Designing a binder for a greasy patch with a charged rim

The target is a flavoprotein from a Spirochaetota bacterium, a member of a broad family of proteins that work with flavin cofactors. The binder is a 92-residue helical miniprotein. The site poses a mixed chemical problem. At its center, the target offers Phe21, Ala24, Phe48 and Leu49, which favor greasy partners. Around them sit Lys22, Arg46, Arg157 and Arg167, which carry positive charge, along with Glu170, which carries the opposite one. Polar Thr53 and exposed backbone near Gly50 add places that can hydrogen bond. A binder has to cover the grease without leaving the charged and polar groups unsatisfied.

All structures and binding outcomes described here are computed predictions; none has been measured.

Target sequence: MSKSEDSKNVVLMTSGSIAAFKSASLASLTVKKGWEIQCLSSKGGRHFLGDTTLEGITGKPVLTDMFEPGNALDHIELADWADLMILYPASANRITRLRAGLSDDLIGALFLANNFRKPWWIAPAMNSNMFEHPAVTDALEVLESWGCRILPTGKSRLACGTVGYGRLLEPEDAFIMMESELG

Starting design: GLEELEEELRRELRREVEEFLRRVGFDDPEVYKDIVAFMEFQLFMEPEITEELLRENAREYLRELGFKPTEELIDAVVSLWRLRRAYLAAQR

Modelled complex:
């Protein structure tokens, strides 16, 4: 059996969400499958999930800035290398920035360079007020119309009026979808 | 061994989170699972965590979920973290 012919290349991108720690689980599942994974993190994503954790799981540096010395791949090379690019979790800020076409960081530059040549998946995660805000819903509709796959979210019920958010798709379920797409 | 200690710490953490949620009158099982998963990540998966960072992360996390952070839950989590840290230090 040739591992390279069955292996898939995944770009996993994290943004600023309290759910960002769940991307470590998704990375672990991907590595256990025998797939290659390259992690990118936004500035906000690093707030909730340390680079060392992802580097320990993947064996590769987390890429954070387009112009940092020592980056192994640029955004053009990443788009060519990837079989799938998944933003997990996707914050409201990241979603609206993608909709606006901003390319001032690696994730944004990769989005534009890919131009839908490879699948680009978005897993929203934010409180329910943000998730339901027209700025976010409008951005997600546009991104989907361009060709992004918007992953399903759970909605937390506000049992006492203190908590509610668009719940990030669990890493196991996201990975099942990835296996279905790439396997 | 370490696996047995960590299983005991997970059980204790679950009890503390249940007590916290009972005290604030909140019974969403998905939020319970999220709090437990987050605190387990801080305890077991963040290799560079310090006590100060653990407290700051826990406060911020609970606030982002819409709770006023209580020092009782956070103190309990720190106590569990200290137990694990002491065990690891003794193994070296």
């Amino acid at each position: 059996m040739s591992k390279s012919e069955d292996s898939k290349n995944v770009v996993l991108m994290t943004s600023g969400s309290i759910a960002a720690f769940k991307s470590a689980s998704l990375a672990s599942l991907t590595v256990k499958k025998g797939w290659e994974i390259q992690c990118l993190s936004s500035k906000g994503g690093r707030h909730f999930l340390g680079d060392t954790t992802l580097e320990g799981i993947t064996g590769k540096p987390v890429l954070t800035d387009m112009f940092e010395p020592g980056n192994a791949l640029d955004h053009i090379e990443l788009a060519d290398w990837a079989d799938l690019m998944i933003l997990y979790p996707a914050s409201a800020n990241r979603i609206t920035r993608l909709r606006a076409g901003l390319s001032d960081d690696l994730i944004g530059a990769l989005f534009l360079a890919n131009n839908f040549r490879k699948p680009w998946w978005i897993a929203p995660a934010m409180n329910s007020n943000m998730f339901e805000h027209p700025a976010v819903t409008d951005a997600l509709e546009v991104l989907e119309s361009w060709g992004c796959r918007i992953l399903p979210t759970g909605k937390s019920r506000l049992a006492c009026g203190t908590v509610g958010y668009g719940r990030l798709l669990e890493p196991e379920d996201a990975f099942i979808m990835m296996e279905s797409e790439l396997g | 061994g370490l696996e047995e200690l960590e299983e005991e710490l997970r059980r204790e953490l679950r009890r503390e989170v249940e007590e916290f949620l009972r005290r604030v009158g909140f019974d969403d099982p998905e939020v319970y699972k999220d709090i437990v998963a987050f605190m387990e990540f801080q305890l077991f998966m963040e290799p560079e965590i310090t006590e100060e960072l653990l407290r700051e992360n826990a406060r911020e996390y609970l606030r982002e979920l819409g709770f006023k952070p209580t020092e009782e839950l956070i103190d309990a989590v720190v106590s569990l973290w200290r137990l694990r840290r002491a065990y690891l230090a003794a193994q070296r």

The starting design is the first working design. Each step changes the current working design, and a variant replaces it only if it is predicted to bind better.

Step 1. Problem: Can the binder take acid and proline in its loop, at Phe26 and Asp27, and another acid in helix 3, at Leu65? The mutations are F26D, D27P and L65E. Solution: The triple variant comes out behind in the prediction, so the working design stays. Phe26 had been resting against the target's Ala159, while Asp27 and Leu65 had no steady contact. The variant's placement on the target is not predicted reliably, so its new contacts can't be read. Swapping greasy Phe26 for a charged residue probably costs the contact with Ala159, but the three changes aren't separated.

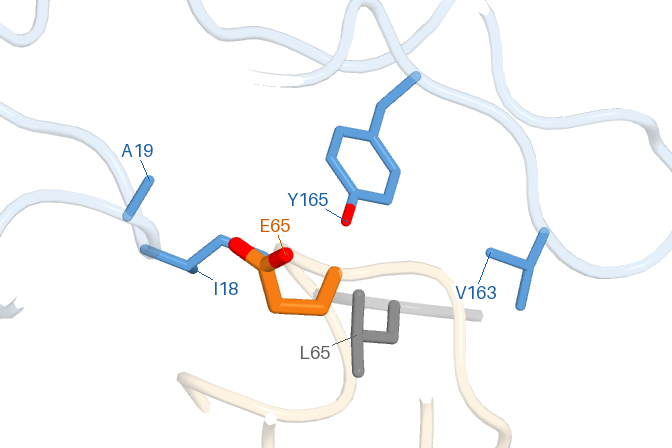
Close-up of L65E laid onto the earlier design's pose, with the old side chain gray, the new one orange and target residues Ile18, Ala19, Val163 and Tyr165 blue. In every panel, a dashed line is a polar contact in that particular model; the text counts only contacts that most of the models share.

Step 2. Problem: What if the end of helix 3 and the loop after it become bulkier or more branched, through L65I, G66L and F67I? Solution: This variant is predicted to weaken binding, and the working design is unchanged. None of the three original residues has a steady contact with the target, and the variant's pose is too uncertain to show new ones. The contacts therefore don't explain the loss.

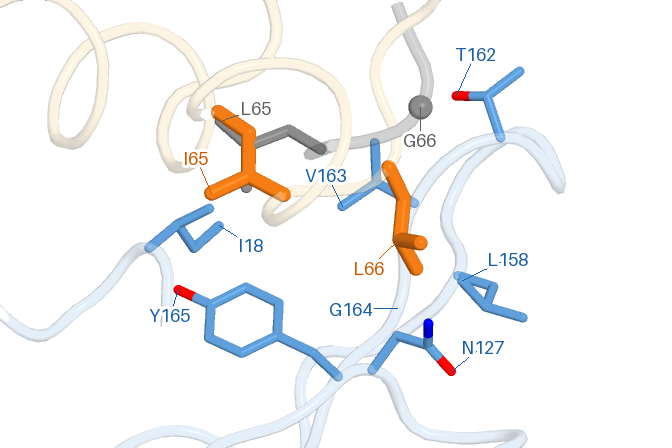
Close-up of G66L and L65I laid onto the earlier design's pose, near target residues Ile18, Asn127, Leu158 and Tyr165.

Step 3. Problem: Could a large aromatic replace the acid at Asp34 in helix 2, alongside a small polar residue at Met45 and a tyrosine at Leu65? The mutations are D34W, M45S and L65Y. Solution: Predicted affinity is lower, and the working design is kept. Asp34 forms salt bridges with the target's Lys22 and Arg167, despite lying close to like-charged Glu170. Met45 has only a slight contact with Thr53, and Leu65 has no steady one. Tryptophan carries no charge to pair with Lys22 and Arg167, which may be part of the cost, though the variant's own pose is unclear.

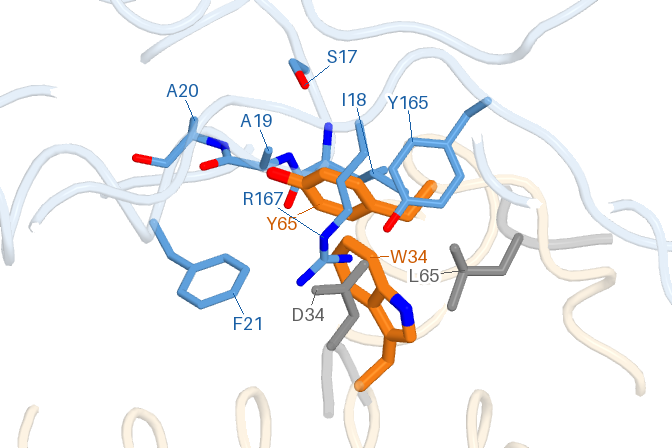
Close-up of L65Y and D34W laid onto the earlier design's pose, near target residues Ile18, Phe21, Tyr165 and Arg167.

Step 4. Problem: What happens if the charge at position 34 is reversed, while the loops gain a longer acid and a greasy side chain? The mutations are D34K, D27E and E48M. Solution: The combination is predicted to be deleterious, so it isn't carried forward. In the working design Asp34 pairs with Lys22 and Arg167, and Glu48 just reaches Thr52. A lysine at 34 would likely repel those two positive target residues. The new pose is not predicted with confidence, and the other two mutations may contribute.

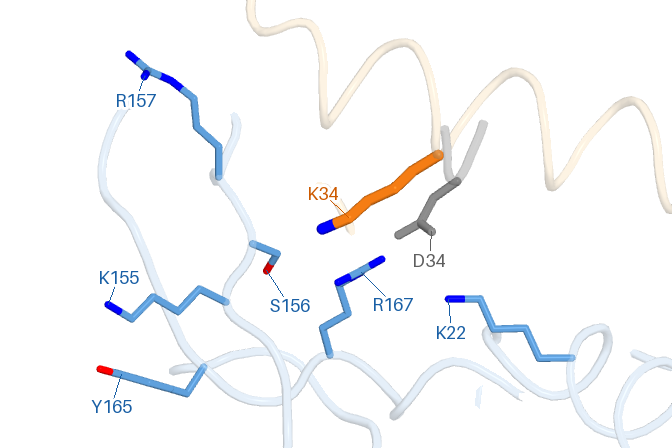
Close-up of D34K, near target residues Lys22, Arg157, Tyr165 and Arg167.

Step 5. Problem: Does the site need phenylalanine itself at positions 26, 38 and 41, or will related and polar side chains do? The mutations are F26L, F38Y and F41Q. Solution: The variant shows a predicted loss, and the working design remains in place. Phe26 lies against Ala159, Phe38 against Phe21, and Phe41 against Phe21, Leu49 and Thr53. The new placement is uncertain. Polar glutamine is probably a poor match for the greasy surface under position 41, but the test doesn't show which mutation matters most.

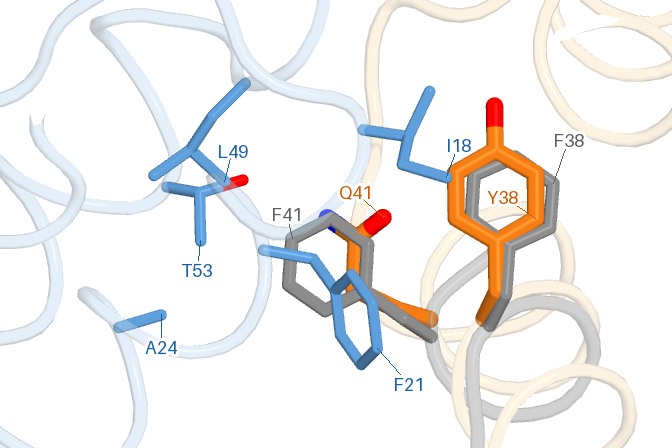
Close-up of F41Q and F38Y, near target residues Ile18, Phe21, Ala24, Leu49 and Thr53.

Step 6. Problem: Is an acid the best choice at Glu30 in helix 2, close to the target's Arg167, or could a greasy residue serve? The mutation E30I tests this, together with E18R in helix 1 and V78A in helix 4. Solution: The variant comes out ahead in the prediction and becomes the working design. Glu30 had only a slight contact with Arg167, whereas Ile30 rests firmly against it. Positions 18 and 78 have no steady target contact before or after. The whole pose also shifts, bringing Phe38 and Asn57 against Phe48. Ile30 may gain by covering the carbon-rich part of the arginine, but the three mutations arrive together and can't be credited separately.

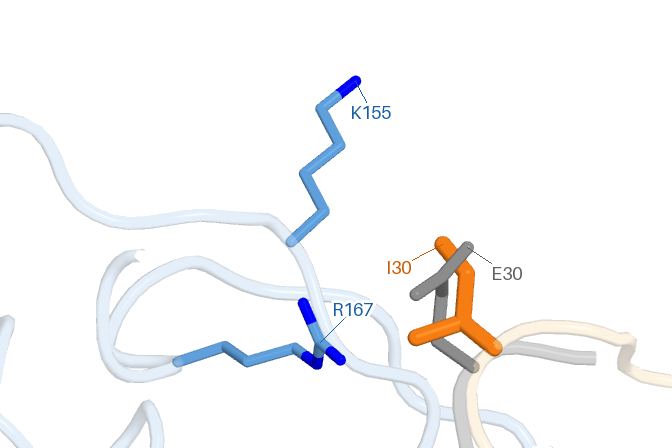
Close-up of E30I, near target residues Lys155 and Arg167.

Step 7. Problem: How much does one methyl group matter at Ala37 in helix 2? A single mutation, A37G, removes it. Solution: Binding is predicted to weaken, and the working design stays as it was. Ala37 sits against the target's Phe21, and Gly37 keeps only a slight contact there. Since nothing else changes, the loss belongs to this mutation, and the missing methyl group is a plausible reason.

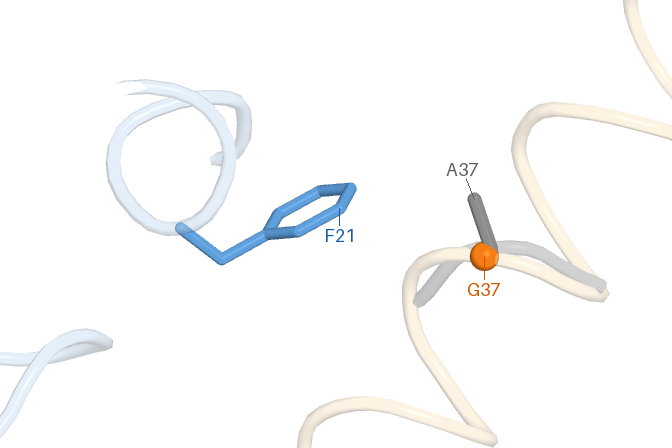
Close-up of A37G, near target residue Phe21.

Step 8. Problem: Can two acids be made neutral, and a leucine trimmed, without harm? The mutations are D34N, E46N and L65A. Solution: The predicted loss is large, and the working design is retained. Asp34 holds its salt bridges to Lys22 and Arg167, while the side chain of Glu46 hydrogen bonds to Thr53 and to the backbone of Gly50. Leu65 now touches Ile18 and shares a backbone-to-backbone hydrogen bond with Ala159. The variant has no dependable pose. Asparagine at 34 lacks the charge for a salt bridge, a likely but unisolated part of the loss.

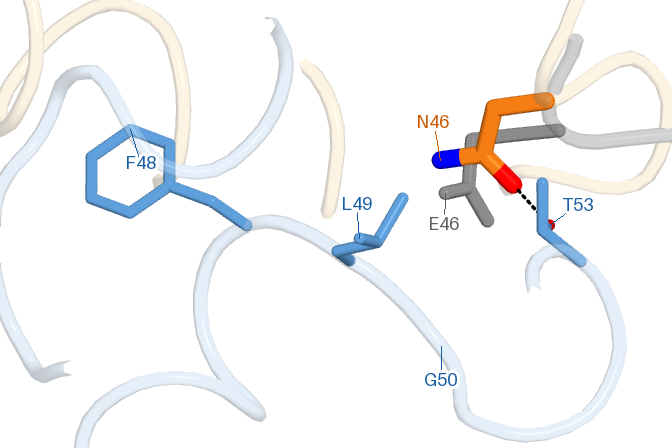
Close-up of E46N, near target residues Phe48, Leu49, Gly50 and Thr53.

Step 9. Problem: Would more aromatic surface help? The mutations V31W and F41Y in helix 2 and G66Y in the loop after helix 3 test the idea. Solution: The variant falls behind in the prediction, so the working design is unchanged. Trp31 gains contact with Ser156 and a hydrogen bond to the backbone of Arg157, and Tyr66 reaches Asn127 and Leu158. Tyr41 gains a hydrogen bond to the backbone of Gly50, but loses Phe41's contacts with Ala24 and Thr53. Asn57 also leaves Phe48. The added contacts don't account for the poorer result.

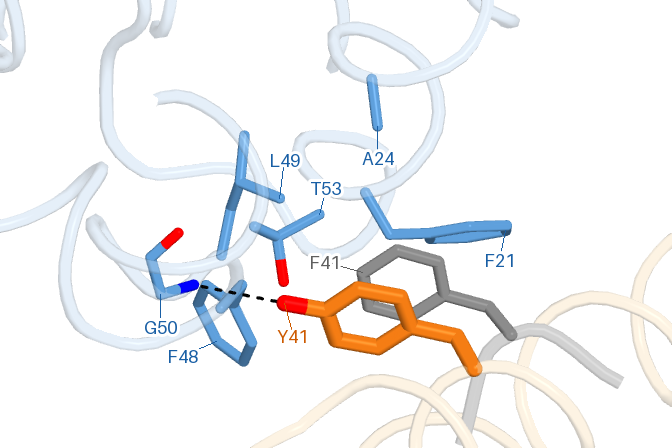
Close-up of F41Y, near target residues Phe21, Ala24, Phe48, Leu49, Gly50 and Thr53.

Step 10. Problem: Glu46 in the loop after helix 2 already hydrogen bonds to the target; could a long, positive side chain do as well? The mutation is E46R, joined by L80I in helix 4. Solution: Predicted affinity is higher, and this variant becomes the working design. Arg46 gives up the bonds to Gly50 and Thr53, but its side chain hydrogen bonds to the backbone of Phe48 and lies against Leu49. Gln42 adds its own side-chain bond to the Phe48 backbone. Position 80 makes no steady target contact. Arginine's length may let it combine polar and greasy contacts, although L80I isn't ruled out as a contributor.

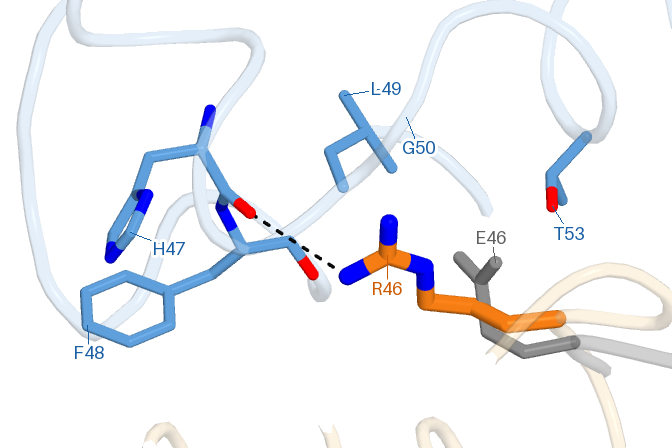
Close-up of E46R, near target residues His47, Phe48, Leu49, Gly50 and Thr53.

Step 11. Problem: Are positions without steady target contact free to change? The mutations are G25R in the loop before helix 2 and R63K in helix 3. Solution: The pair is predicted to be strongly deleterious, and the working design is kept. Neither original residue has a steady contact with the target, and the variant's pose can't be trusted. The contacts offer no explanation.

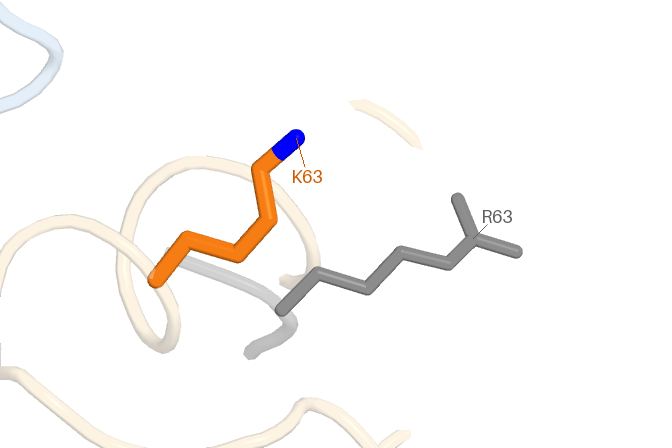
Close-up of R63K, with no target residue close enough to be drawn.

Step 12. Problem: What if position 46 returns to glutamate, with a small polar residue at 31 and leucine at 49? The mutations are R46E, V31S and I49L. Solution: This version is predicted to bind less well, so Arg46 stays. Glu46 recovers its bonds to Thr53 and the Gly50 backbone, but the contacts of Arg46 with Phe48 and Leu49 disappear. Ser31 loses a slight contact with Arg157, and Phe67 leaves Ala159, though Ile30 gains Ser156. Position 49 has no steady contact either way. The result agrees with step 10 without isolating position 46.

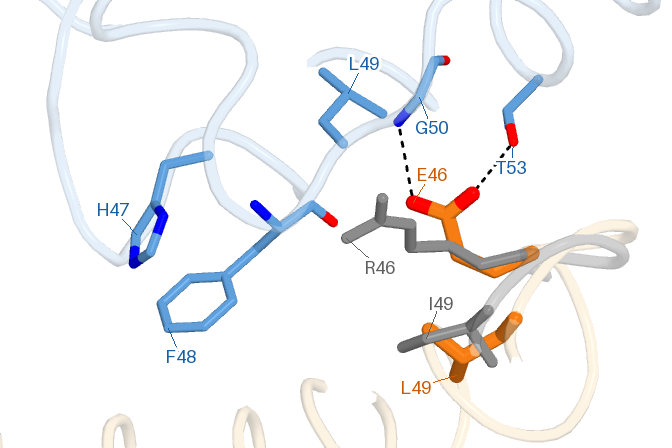
Close-up of R46E and I49L, near target residues His47, Phe48, Leu49, Gly50 and Thr53.

Step 13. Problem: Asn57 in helix 3 is a polar residue facing the target's Phe48; would a greasy one suit it better? The single mutation is N57L. Solution: It is predicted to strengthen binding, and the variant becomes the working design. Leu57 touches both His47 and Phe48, where Asn57 touched only Phe48. Arg46 gains contact with Gly50 but loses its bond to the Phe48 backbone, and Phe41 leaves Ala24. The benefit belongs to N57L alone, probably because leucine suits a greasy aromatic neighbor better than asparagine does.

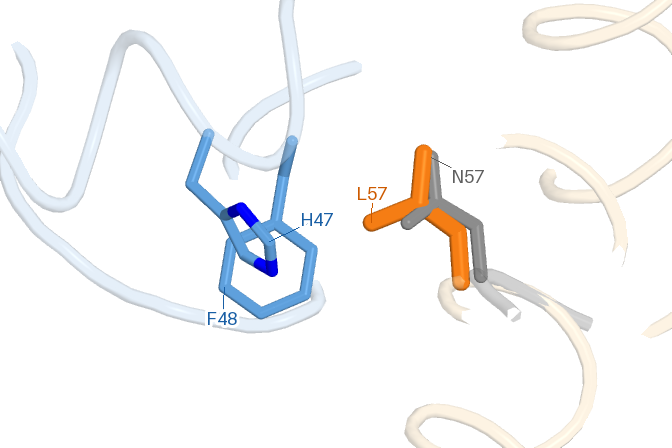
Close-up of N57L, near target residues His47 and Phe48.

Step 14. Problem: If grease helps at 57, does it also help one turn along helix 3? The mutation E60L tests this, with E56K beside it. Solution: The pair shows a large predicted loss, and the working design stays. Glu60 hydrogen bonds to His47 and touches Phe48; Leu60 gives up both and touches Ile18 instead. Lys56 drops a slight contact with His47. Elsewhere, Ile30 leaves Arg167, Ala37 leaves Phe21 and Phe38 leaves Phe48. Leucine can't replace the hydrogen bond to His47, which may matter, but E56K is also present.

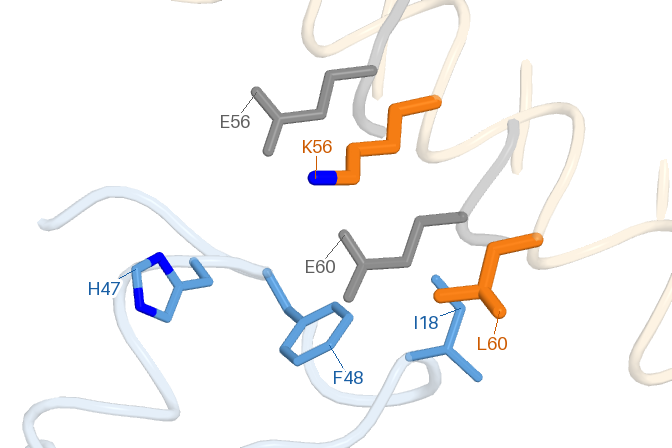
Close-up of E60L and E56K, near target residues Ile18, His47 and Phe48.

Step 15. Problem: Can a flexible greasy chain replace Phe38, and a short polar one replace Arg46? The mutations are F38M and R46T. Solution: The variant comes out far behind in the prediction and is not carried forward. Met38 still meets Phe21 but loses Phe48. Thr46 keeps only a slight contact with Thr53, giving up Leu49, Gly50 and the hydrogen bond to the His47 backbone. Glu48 also loses its bond to Thr52. Threonine is probably too short to cover what arginine covers, but the two mutations share the loss.

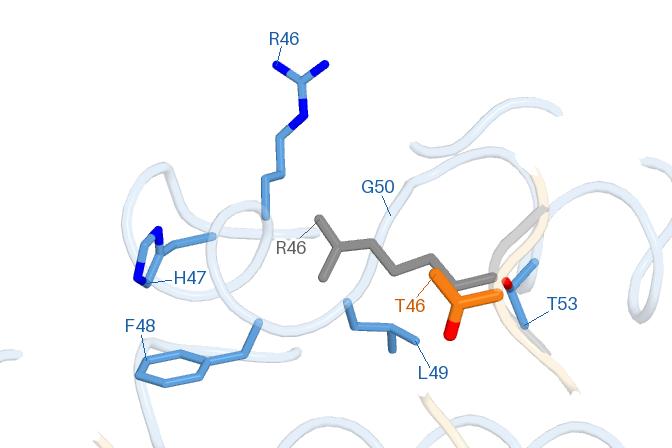
Close-up of R46T, near target residues Arg46, His47, Phe48, Leu49, Gly50 and Thr53.

Step 16. Problem: Does leucine fare any differently at position 38, with valine replacing Glu56? The mutations are F38L and E56V. Solution: Predicted affinity is much lower, and the working design holds. Leu38 keeps Phe21 but loses Phe48, Val56 loses a slight contact with His47, and the loop contacts from Arg46 to Gly50 and Glu48 to Thr52 vanish. Leucine offers no aromatic ring to Phe48, a possible reason, though E56V could also contribute.

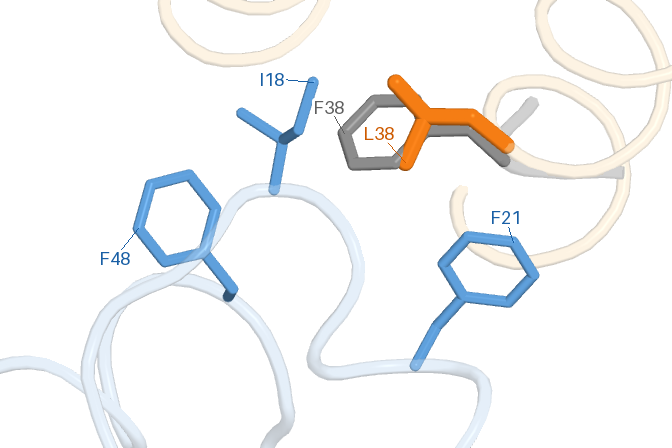
Close-up of F38L, near target residues Ile18, Phe21 and Phe48.

Step 17. Problem: Does shortening an acid by one carbon matter at Glu64 in helix 3, when Glu56 becomes leucine? The mutations are E64D and E56L. Solution: The combination is predicted to be strongly deleterious, so the working design remains. Asp64 still touches Ile18, and Leu56 keeps the slight contact with His47. The changes appear elsewhere: Glu60 moves from Phe48 to His47, Arg46 leaves Gly50, and Glu48 loses its bond to Thr52. The contacts at the mutated positions don't explain so large a loss.

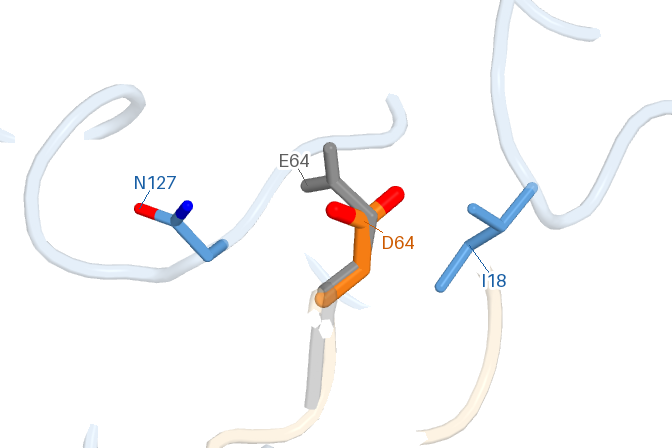
Close-up of E64D, near target residues Ile18 and Asn127.

Step 18. Problem: Can helix 2 accept a slightly smaller residue at Ile30 together with methionine at 38? The mutations are I30V and F38M. Solution: The pair is predicted to weaken binding, and the working design is unchanged. Val30 still rests against Arg167, but Met38 again loses Phe48 while keeping Phe21, and Arg46 leaves Gly50. Losing the aromatic pairing at 38 is a plausible cause, though I30V isn't tested alone.

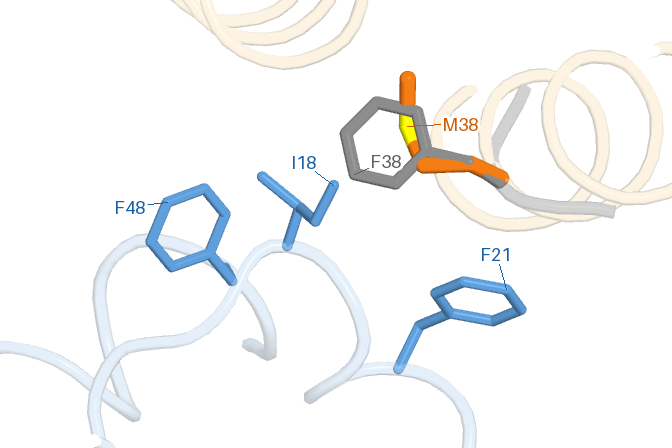
Close-up of F38M, near target residues Ile18, Phe21 and Phe48.

The best design overall is the one reached at step 13. It carries E18R, E30I, E46R, N57L, V78A and L80I, and is predicted to bind far better than the starting design, with a confidently predicted interface.

Final design: GLEELEEELRRELRREVREFLRRVGFDDPIVYKDIVAFMEFQLFMRPEITEELLRELAREYLRELGFKPTEELIDAVASIWRLRRAYLAAQR

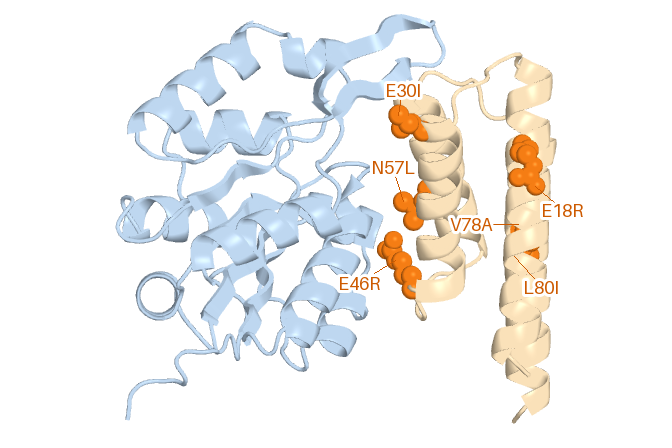
The whole final complex, with the target pale blue, the binder pale orange and the side chains that differ from the start shown as orange spheres.

What this target wants from a binder, as far as the predictions go, is a greasy center with well-placed polar partners. On helix 2, they favor phenylalanine at 38, reaching both Phe21 and Phe48: tyrosine, methionine and leucine all fall behind there, though always with other mutations. Phe41 covers Phe21, Leu49 and Thr53, and neither glutamine nor tyrosine improves on it in combination. Ala37 should keep its methyl group, the clearest single loss.

On helix 3, leucine at 57 is the clearest single gain, set against His47 and Phe48. That doesn't make the whole helix a place for grease: Glu60 bonds to His47, and the variant replacing it with leucine fares badly.

Charge needs equal care. The predictions favor an acid at 34, facing Lys22 and Arg167; tryptophan, lysine and asparagine all sit in losing combinations. Yet near Arg167, isoleucine at 30 appears in a winning set where glutamate had been. At 46, long arginine looks better than glutamate or threonine, with the caution that every test there included another mutation.

Finally, avoid judging a mutation by contacts alone. Extra aromatic contacts accompany a predicted loss in step 9, and changes at positions without steady contact accompany a large one in step 11.